Researcher: An arginine in a surface loop marks this site on a bacterial endonuclease, and the starting minibinder rests tyrosines against it.

Target: MAAKAHETEIVKAVLDRYPRSYAQMLGIDLGKNTPAPLFQWLVCALLMSARISADKAQEAAKALFDAGWTTPDKMAATSWEERVKVLNENGYARYDESTARYLADTLDLLDKNYGGDLRRLRDDAGRSPSEERKRLKAFKGIGETGADIFFREVQRAWEEHYPFCDARAAKAAESLGLPADGESLAELAGGRQALPRLLTGLVRTDLDKAKDDILKAAA

Starting binder: DEEETEEELEERVFRRMDRLQRAFFRYYRRGGSENLRKARMYLYLMKNYARSYLEDDDDEEDEEEDESINSDVRRDIREFYEYLMREAEEALQ

Computed backbone of the complex, before any changes:
């Protein structure tokens, strides 16, 4: 019980410092399991898959959505040049041309195979986590890292993944003295709706080198 | 498949900047206000691209990026960028 109480204090400190997941910070409501938020989160997973900081990827994602490109149809109506310009101007210049192409490829595959609706990917995969991951990785630019980022948050709505803890989040949990398995972290976080916030906060603690601050706050 | 060397990185960056400058001249030579606006856009794209390699403090810290580039490569990129910009700016006079 003493170890559990300490773990609870560490989790509280993490959530006090990082109260929202990346999807929440961007206003992407994945809990409703509707097509537009799922598309928006796929775009974020793509941007976060490149060798660029999570903050710059978030800035770029916000810029794409602020331009009004919040659904597959709206983004498909844009030109490569328009997408390059937004990416270039918003922290993503190093990969602007390739990412603009990958977005078009993503839109084509999403339309062709799933009618613009990622819930069809889930259904076609028979709600199998491994088949969903395989199909997600068919999108250009989505590898294991992008899939991990996507499912970290989508488990809020796609319960067959819950409780999912990717390797990046697991490593961050271990560094803070927390358990690294999904079931233990889900219990500490308070359930399926809360787990993505904790996992995001753990990863951000590591990225910001805030471990000592968190541990001090938990004391 | 092979890990990119510093020379290969430099060549890739130079190719991109050169292509952007060529796009500038292509639209500049077509003439007219819309083409001039587009030409200026390509210089702006080149500026931001070069900045991603030349302003290393924010882009290179703690990321699993393609490691910070060495100072000789950064200098080469800066010199080529300044050369390309100077040519474009002279045309715009």
């Amino acid at each position: 019980m003493a170890a559990k109480a300490h773990e609870t204090e560490i989790v509280k400190a993490v959530l006090d410092r990082y109260p929202r997941s990346y999807a929440q910070m961007l206003g992407i409501d994945l809990g409703k399991n509707t097509p537009a938020p799922l598309f928006q989160w796929l775009v974020c997973a793509l941007l976060m898959s490149a060798r660029i900081s999570a903050d710059k990827a978030q800035e770029a994602a916000k810029a794409l959505f602020d331009a009004g490109w919040t659904t597959p149809d709206k983004m498909a109506a844009t030109s490569w040049e328009e997408r390059v310009k937004v990416l270039n101007e918003n922290g993503y210049a190093r990969y602007d041309e390739s990412t603009a192409r990958y977005l078009a490829d993503t839109l084509d595959l999403l339309d062709k195979n799933y009618g613009g609706d990622l819930r069809r990917l889930r259904d076609d995969a028979g709600r199998s986590p491994s088949e969903e991951r395989k199909r997600l990785k068919a999108f250009k630019g989505i590898g294991e890292t992008g899939a991990d980022i996507f499912f970290r948050e989508v488990q809020r709505a796609w319960e067959e993944h819950y409780p999912f803890c990717d390797a990046r989040a697991a490593k961050a949990a271990e560094s803070l003295g927390l358990p690294a398995d999904g079931e233990s972290l889900a219990e500490l976080a308070g359930g399926r709706q809360a787990l993505p916030r904790l996992l995001t906060g753990l990863v951000r603690t590591d990225l910001d080198k805030a471990k000592d601050d968190i541990l001090k706050a938990a004391a | 498949d092979e890990e990119e060397t510093e020379e290969e990185l430099e060549e890739r960056v130079f190719r991109r900047m050169d292509r952007l400058q060529r796009a500038f001249f292509r639209y500049y030579r077509r003439g007219g206000s819309e083409n001039l606006r587009k030409a200026r856009m390509y210089l702006y794209l080149m500026k931001n691209y070069a900045r991603s390699y030349l302003e290393d403090d924010d882009d290179e810290e703690d990321e699993e990026e393609d490691e910070s580039i060495n100072s000789d490569v950064r200098r080469d990129i800066r010199e080529f960028y300044e050369y390309l910009m100077r040519e474009a700016e002279e045309a715009l006079q």

How do they fit together?

Modeller: The structures are computed, and every verdict on binding is a prediction from a modelled interface, not a measurement. That arginine is the target's Arg94. The binder's second helix runs past it and the target's Glu81, Val84, Asn88 and Glu89, while its first helix offers positive charges to the target's Asp96 and Glu97.

Researcher: Should the binder mutation Arg16Lys be considered a downgrade from the start?

Modeller: No, a predicted upgrade, and it becomes the current lead. In the first helix, Arg16 forms salt bridges with the target's Asp96 and Glu97. Lysine keeps the Asp96 bridge and simply rests against Glu97. A positive charge still suits this acidic patch, but the contacts don't explain the gain.

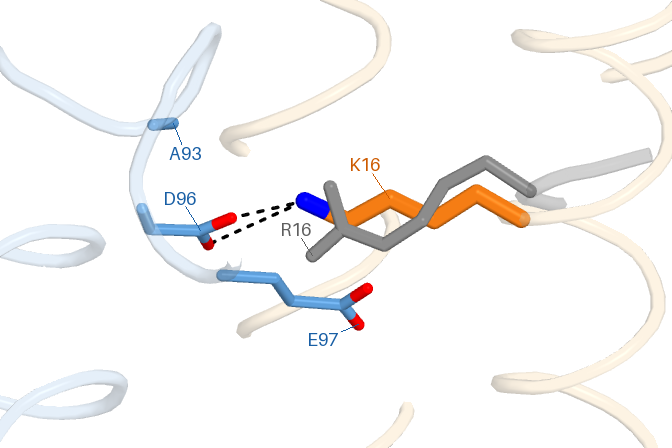
Arg16Lys near the target's Ala93, Asp96 and Glu97, with the old side chain gray, the new one orange and target residues blue. In every panel, a dashed line is a polar contact in that particular model; a bond that most other predictions lack is treated as absent in the text.

Researcher: What is the expected affinity change for Glu3Pro + Asp66Val?

Modeller: A large predicted increase, so both are kept. Near the binder's N-terminus, proline gives up a salt bridge to the target's Arg51. In the long acidic loop, Asp66 touches the target's Ile52 and hydrogen-bonds to the Ser53 backbone; valine nestles against both and makes a backbone hydrogen bond with Arg51. The binder's Glu67 also pairs backbones with Arg51, its Glu65 bridges to Arg168, and its Ser52 gains a hydrogen bond to Arg94. A greasy side chain beside Ile52 plausibly seats the loop, though neither mutation is tested alone.

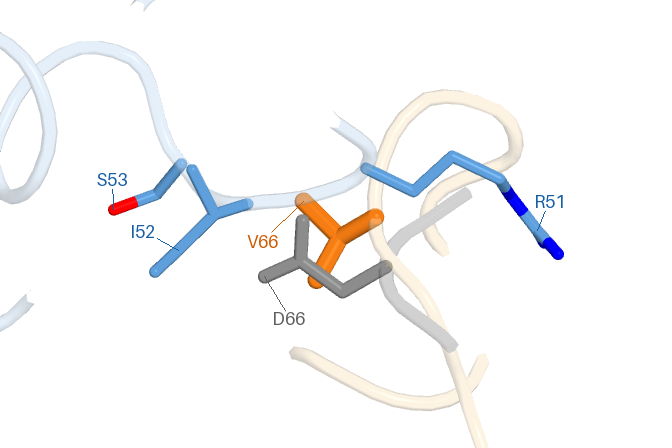
Asp66Val beside the target's Arg51, Ile52 and Ser53.

Researcher: Does Tyr49His render the binder less effective?

Modeller: Yes, far less effective in the prediction, which no longer places the binder reliably. Tyr49, in the second helix, lies against the target's Arg94. A broad aromatic ring is a good partner for arginine, and the smaller, more polar histidine is probably a poor substitute.

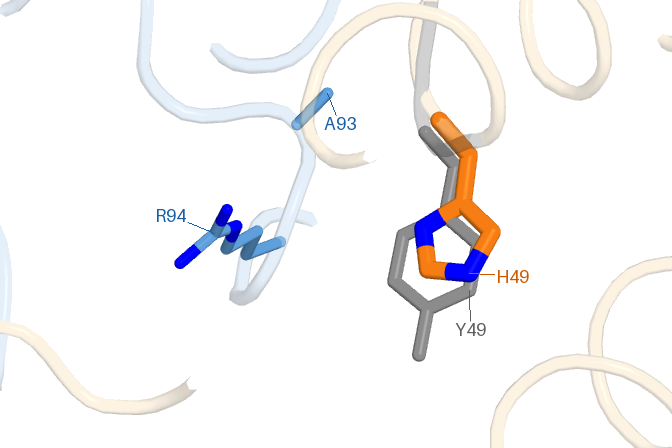
Tyr49His near the target's Ala93 and Arg94.

Researcher: Could Tyr49His + Glu67Gln + Ser68Ala cost the binder some grip?

Modeller: Yes, the predicted grip loosens greatly, again without a trustworthy placement. Ser68 has no lasting contact, but its loop neighbour Glu67 touches the target's Arg51 and Tyr95 and makes a salt bridge to Arg94 that glutamine cannot. Since Tyr49His does this much alone, the other mutations can't be judged.

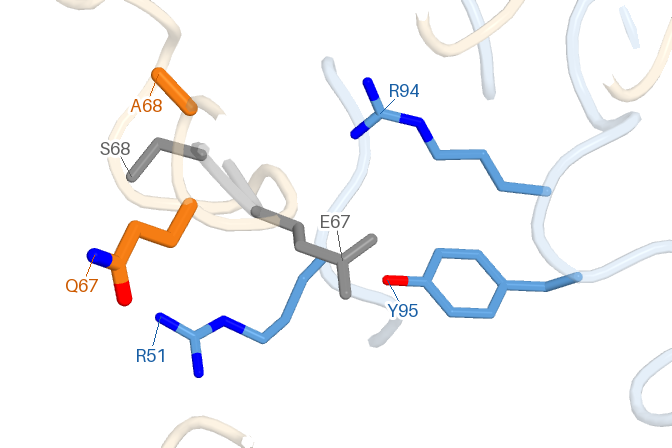
Glu67Gln and Ser68Ala, with the target's Arg51, Arg94 and Tyr95.

Researcher: If we make Glu55Asp + Ile77Val, do we lose affinity?

Modeller: No, predicted affinity is kept, and the current lead stands. These conservative trims, in the loop and third helix, make no sustained contact with the target before or after.

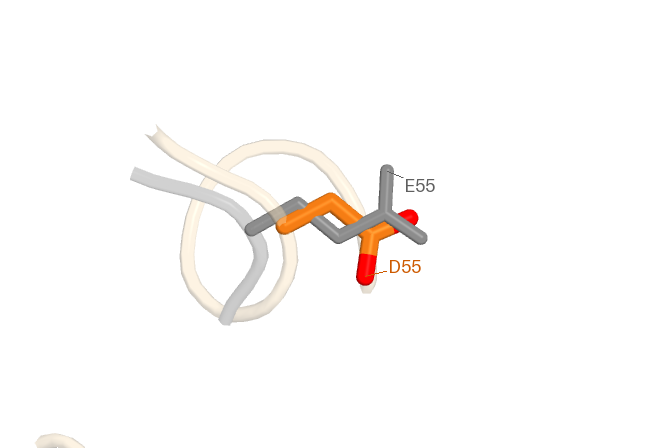
Glu55Asp, with no target residue close enough to draw.

Researcher: Is Leu45Tyr + Asp56Glu + Glu65Gln a downgrade?

Modeller: No, essentially a lateral move in the prediction, and it isn't kept. In the second helix, tyrosine trades leucine's contact with the target's Val84 for Lys85, still holding Asn88. Glu56 preserves the salt bridge to Arg94, while Gln65 loses the one to Arg168. Elsewhere, the binder's Glu64 gains a bridge to Lys171 and its Ser52 loses contacts with Arg94. Gains and losses may cancel.

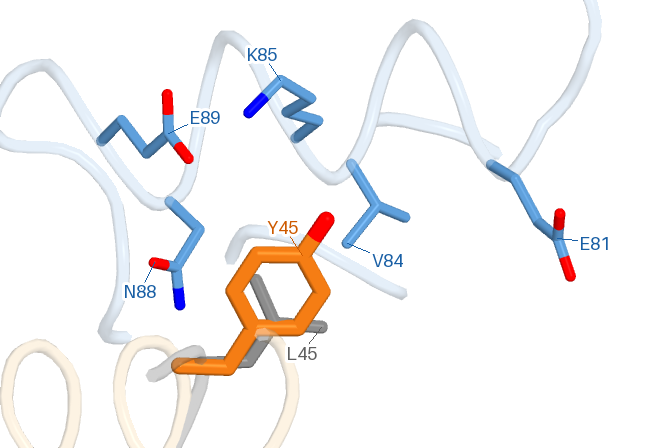
Leu45Tyr among the target's Glu81, Val84, Lys85, Asn88 and Glu89.

Researcher: What affinity change is expected for Lys16Ile + Asn48Leu + Asp56Glu?

Modeller: A large predicted decrease, with no dependable binding arrangement. Isoleucine cannot replace Lys16's salt bridge to the target's Asp96, nor leucine the hydrogen bond from Asn48, in the second helix, to the target's Asn88. Asp56Glu retains its bridge in the previous trial, so suspicion falls on these hydrophobic substitutions, singly or together.

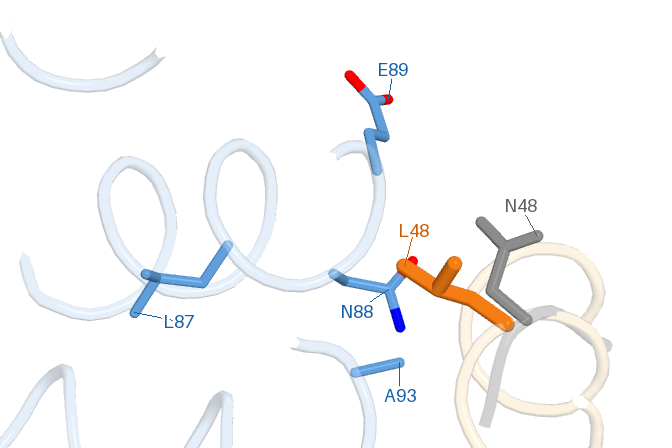
Asn48Leu laid onto the earlier design's pose, near the target's Leu87, Asn88, Glu89 and Ala93.

Researcher: Does Asp62Gly make the binder less effective?

Modeller: No, it is predicted to be more effective, and becomes the current lead. Asp62 only grazes the target, as does glycine, but their loop neighbours change. The binder's Glu61 pairs backbones with the target's Ala54, and its Glu63 reaches Ile149 and bridges to Arg152. Glycine's flexibility may permit this fit, at the price of Glu65's bridge to Arg168 and Val66's hydrogen bond to Arg51.

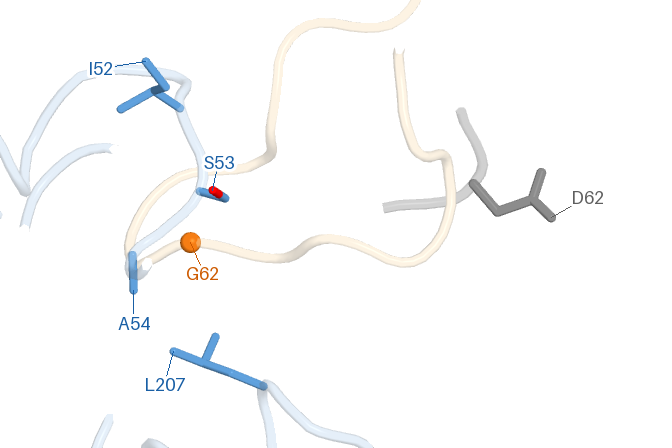
Asp62Gly, with the old binder laid onto the new pose, near the target's Ile52, Ser53, Ala54 and Leu207.

Researcher: Could Tyr53Glu cost some grip?

Modeller: Yes, the modelled grip loosens sharply. Tyr53, in the second helix, leans on the target's Arg94. Glutamate makes a salt bridge there instead, but the binder shifts: its Arg12 comes close to the like-charged Arg94, and its Ser52 and Glu60 lose hydrogen bonds. The ring apparently positions the binder in a way that an opposite charge cannot.

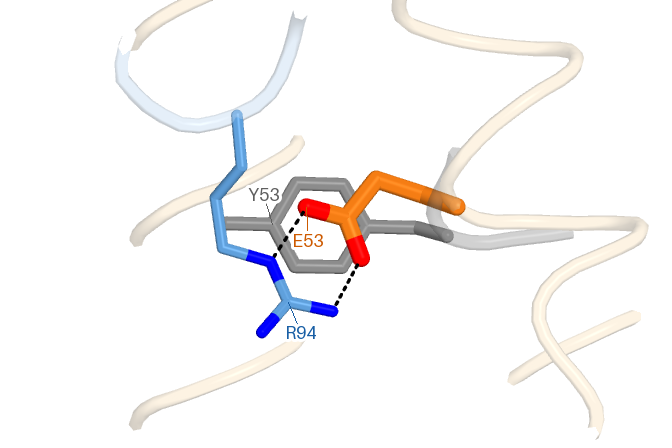
Tyr53Glu beside the target's Arg94.

Researcher: Do we lose affinity with Arg19Gln + Glu61Lys + Glu64Ala?

Modeller: Yes, predicted affinity falls steeply. In the first helix, Gln19 loses the salt bridge to the target's Glu97, although the binder's Lys16 picks one up. In the loop, Lys61 loses the backbone pairing with the target's Ala54, and Ala64 the hydrogen bond to Thr145. Any of these could contribute.

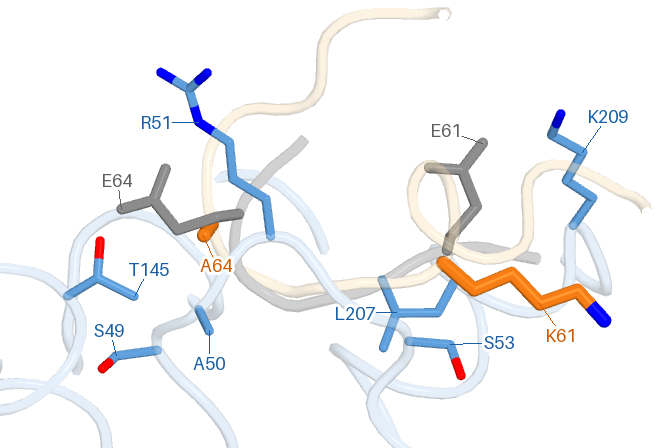
Glu64Ala and Glu61Lys, with target residues including Arg51, Ser53, Thr145 and Leu207.

Researcher: Should Leu45Met + Glu60Leu count as a downgrade?

Modeller: Yes, a predicted downgrade. Methionine holds the target's Asn88 but lets go of Val84. Leucine forfeits Glu60's hydrogen bond to the target's Ser53 and salt bridge to Lys56, and the binder's Glu61 releases Ala54. The earlier Leu45Tyr variant also lacks the Val84 contact yet scores level, so I suspect the loop mutation more.

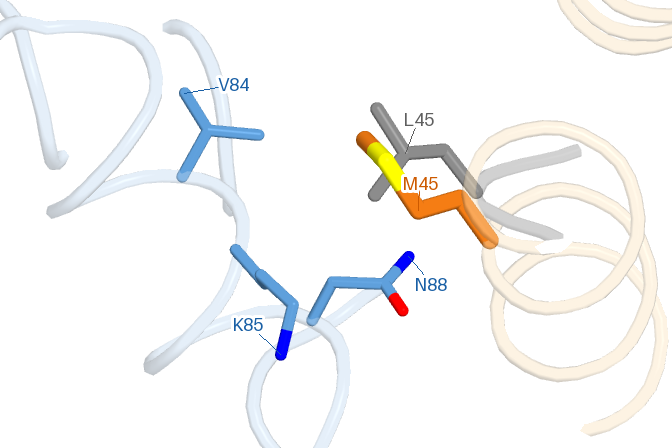
Leu45Met beside the target's Val84, Lys85 and Asn88.

Researcher: What is the expected affinity change for Gln21His?

Modeller: None to speak of is predicted, so glutamine stays. Neither side chain at this first-helix position engages the target.

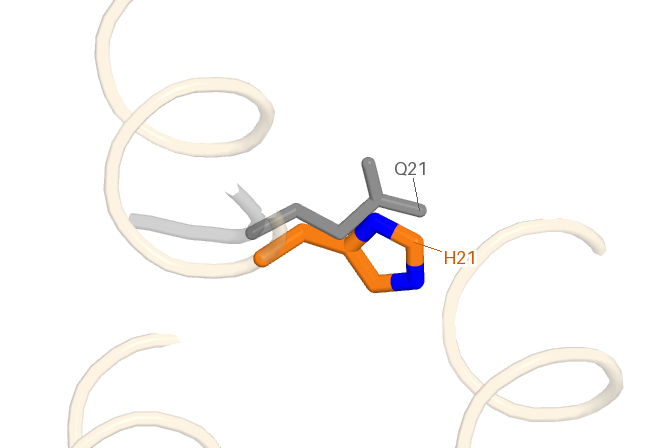
Gln21His, with no target residue near enough to show.

Researcher: Does Asp1Ser + Met41Leu + Glu65Gly leave the binder less effective?

Modeller: No, more effective by prediction, and this is now the current lead. The N-terminal residue stays clear of the target. In the second helix, Leu41 meets the target's Lys85, which methionine does not hold. Gly65 swaps a backbone hydrogen bond to the target's Arg51 for backbone pairing with Ile52. The binder's Tyr44 gains a hydrogen bond to Glu89, while its Glu63 and Glu64 reach Val203 and Ser49. Both helix and loop seem better seated, but the credit can't be divided.

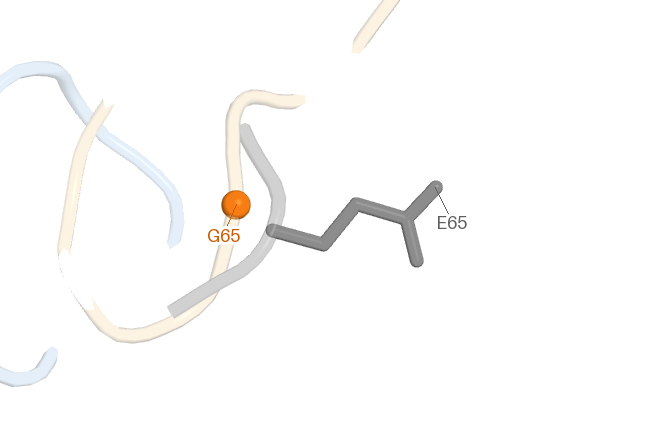
Glu65Gly, with no target residue within drawing range.

Researcher: Could Glu10Lys + Tyr49Ser + Glu55Asp weaken the grip?

Modeller: Yes, the predicted grip loosens. Positions 10 and 55 stay off the interface, whereas serine drops Tyr49's contact with the target's Arg94. The loop's contacts rearrange too: the binder's Asp59 replaces Asp56 in bridging to Arg94, and its Glu60 leaves the target's Ser53. As with histidine, losing the tyrosine ring is the likely cause.

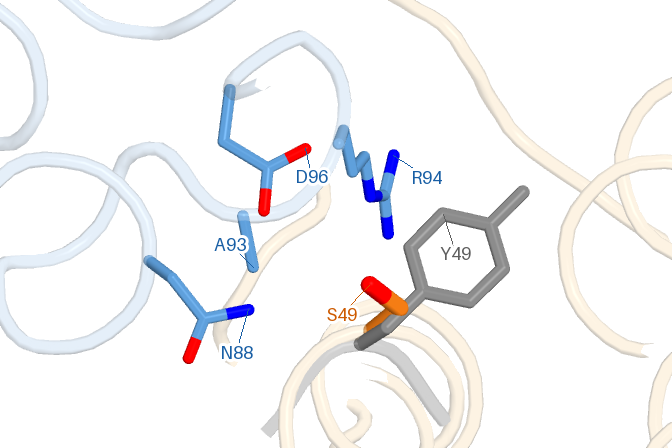
Tyr49Ser near the target's Asn88, Ala93, Arg94 and Asp96.

Researcher: If we make Leu41Val, do we lose affinity?

Modeller: Yes, predicted affinity falls. Valine loses leucine's contact with the target's Lys85, probably because it is too short. The binder's Tyr44 also loses its hydrogen bond to Glu89, and its Val66 its contact with Ser53. This single mutation supports a real role for Leu41.

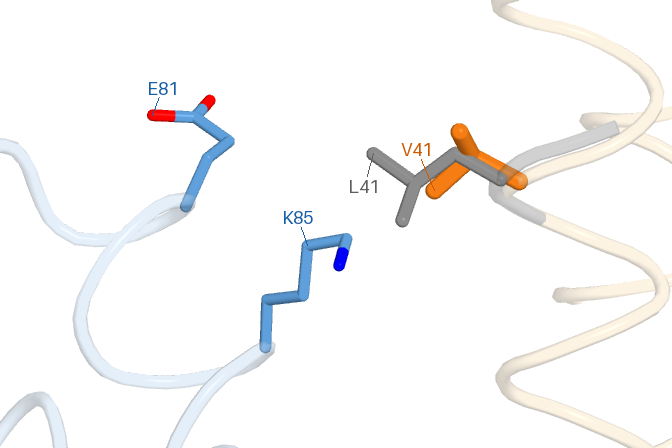
Leu41Val near the target's Glu81 and Lys85.

Researcher: Is Met85Thr a downgrade from the current lead?

Modeller: No, a predicted lateral move, and it isn't adopted. This position in the binder's third helix makes no regular contact with the target as either residue.

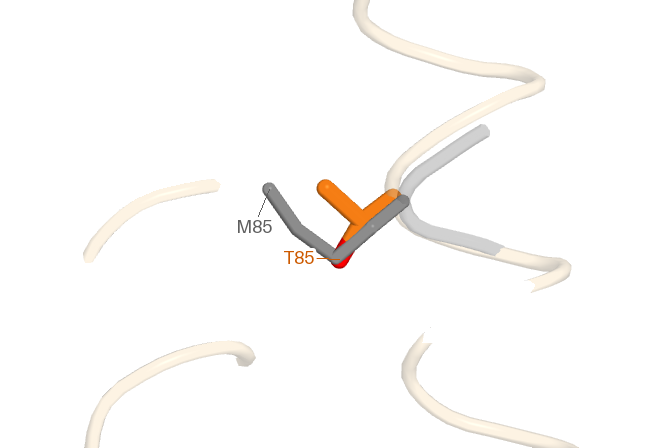
Met85Thr, with no target residue close enough to draw.

Researcher: What affinity change do you expect for Tyr44Thr + Arg51Lys + Asp76Glu?

Modeller: Practically none is predicted, so the current lead stays. The binder's positions 51 and 76 keep their charges and remain off the interface. Threonine loses Tyr44's hydrogen bond and close fit with the target's Glu89, so that contact appears dispensable.

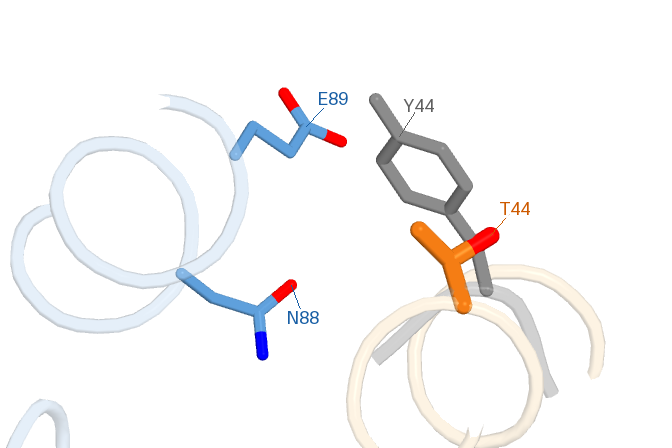
Tyr44Thr near the target's Asn88 and Glu89.

Researcher: Does Lys38Arg + Tyr49Ser + Arg75Glu render the binder less effective?

Modeller: Yes, far less effective in the prediction. In the second helix, Arg38 turns a glancing contact with the target's Glu81 into a salt bridge, and position 75 stays uninvolved. But Ser49 again abandons the target's Arg94, while the binder's Asp56 loses its bridge there and its Val66 its hydrogen bond to Arg51. The missing ring probably contributes, though the contacts don't clearly explain the steeper fall this time.

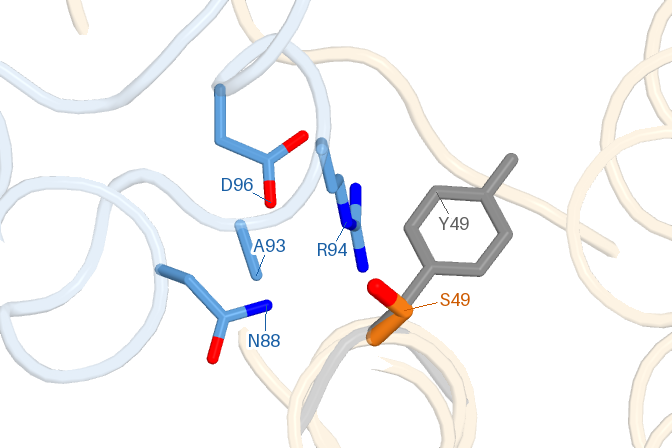
Tyr49Ser with the target's Asn88, Ala93, Arg94 and Asp96.

Researcher: Which design comes out best?

Modeller: The one carrying Asp1Ser + Glu3Pro + Arg16Lys + Met41Leu + Asp62Gly + Glu65Gly + Asp66Val. It is predicted to bind far better than the start, with a confidently modelled interface.

Final binder: SEPETEEELEERVFRKMDRLQRAFFRYYRRGGSENLRKARLYLYLMKNYARSYLEDDDDEEGEEGVESINSDVRRDIREFYEYLMREAEEALQ

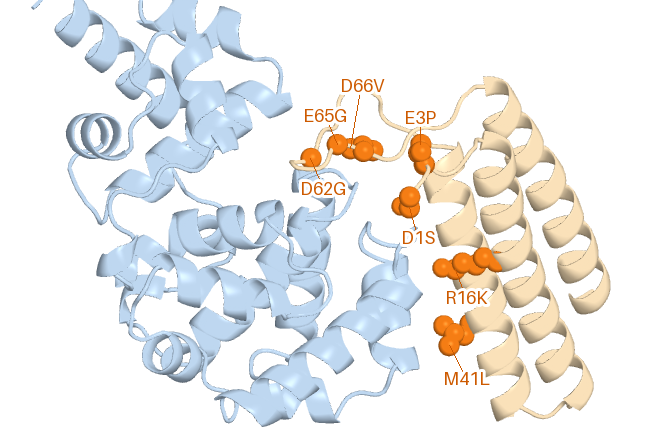
The final complex, with the target pale blue, the binder pale orange and side chains that differ from the start as orange spheres.

Researcher: So what does this target want from a binder?

Modeller: The predictions favor surrounding the target's Arg94 with tyrosines at binder positions 49 and 53, backed by the acidic Asp56 and Glu67. Along the helices, they favor Lys16 and Arg19 facing the target's Asp96 and Glu97, leucine at 41 to reach Lys85, and Leu45 and the polar Asn48 against Asn88.

They also favor a flexible loop lying along the target's Arg51 to Ala54, with glycines at binder positions 62 and 65 and valine at 66 against Ile52. Its glutamates at 60, 63 and 64 meet the target's Lys56, Arg152 and Thr145, while Glu61 pairs backbones with Ala54. Many of these preferences rest on combined mutations, so the firmest are Lys16, Leu41, Tyr49, Tyr53 and Gly62.

The predictions argue against replacing either tyrosine at 49 or 53, shortening Leu41, or stripping polar groups that have partners on the target. A new salt bridge is no guarantee of improvement, and mild changes away from the interface generally do little.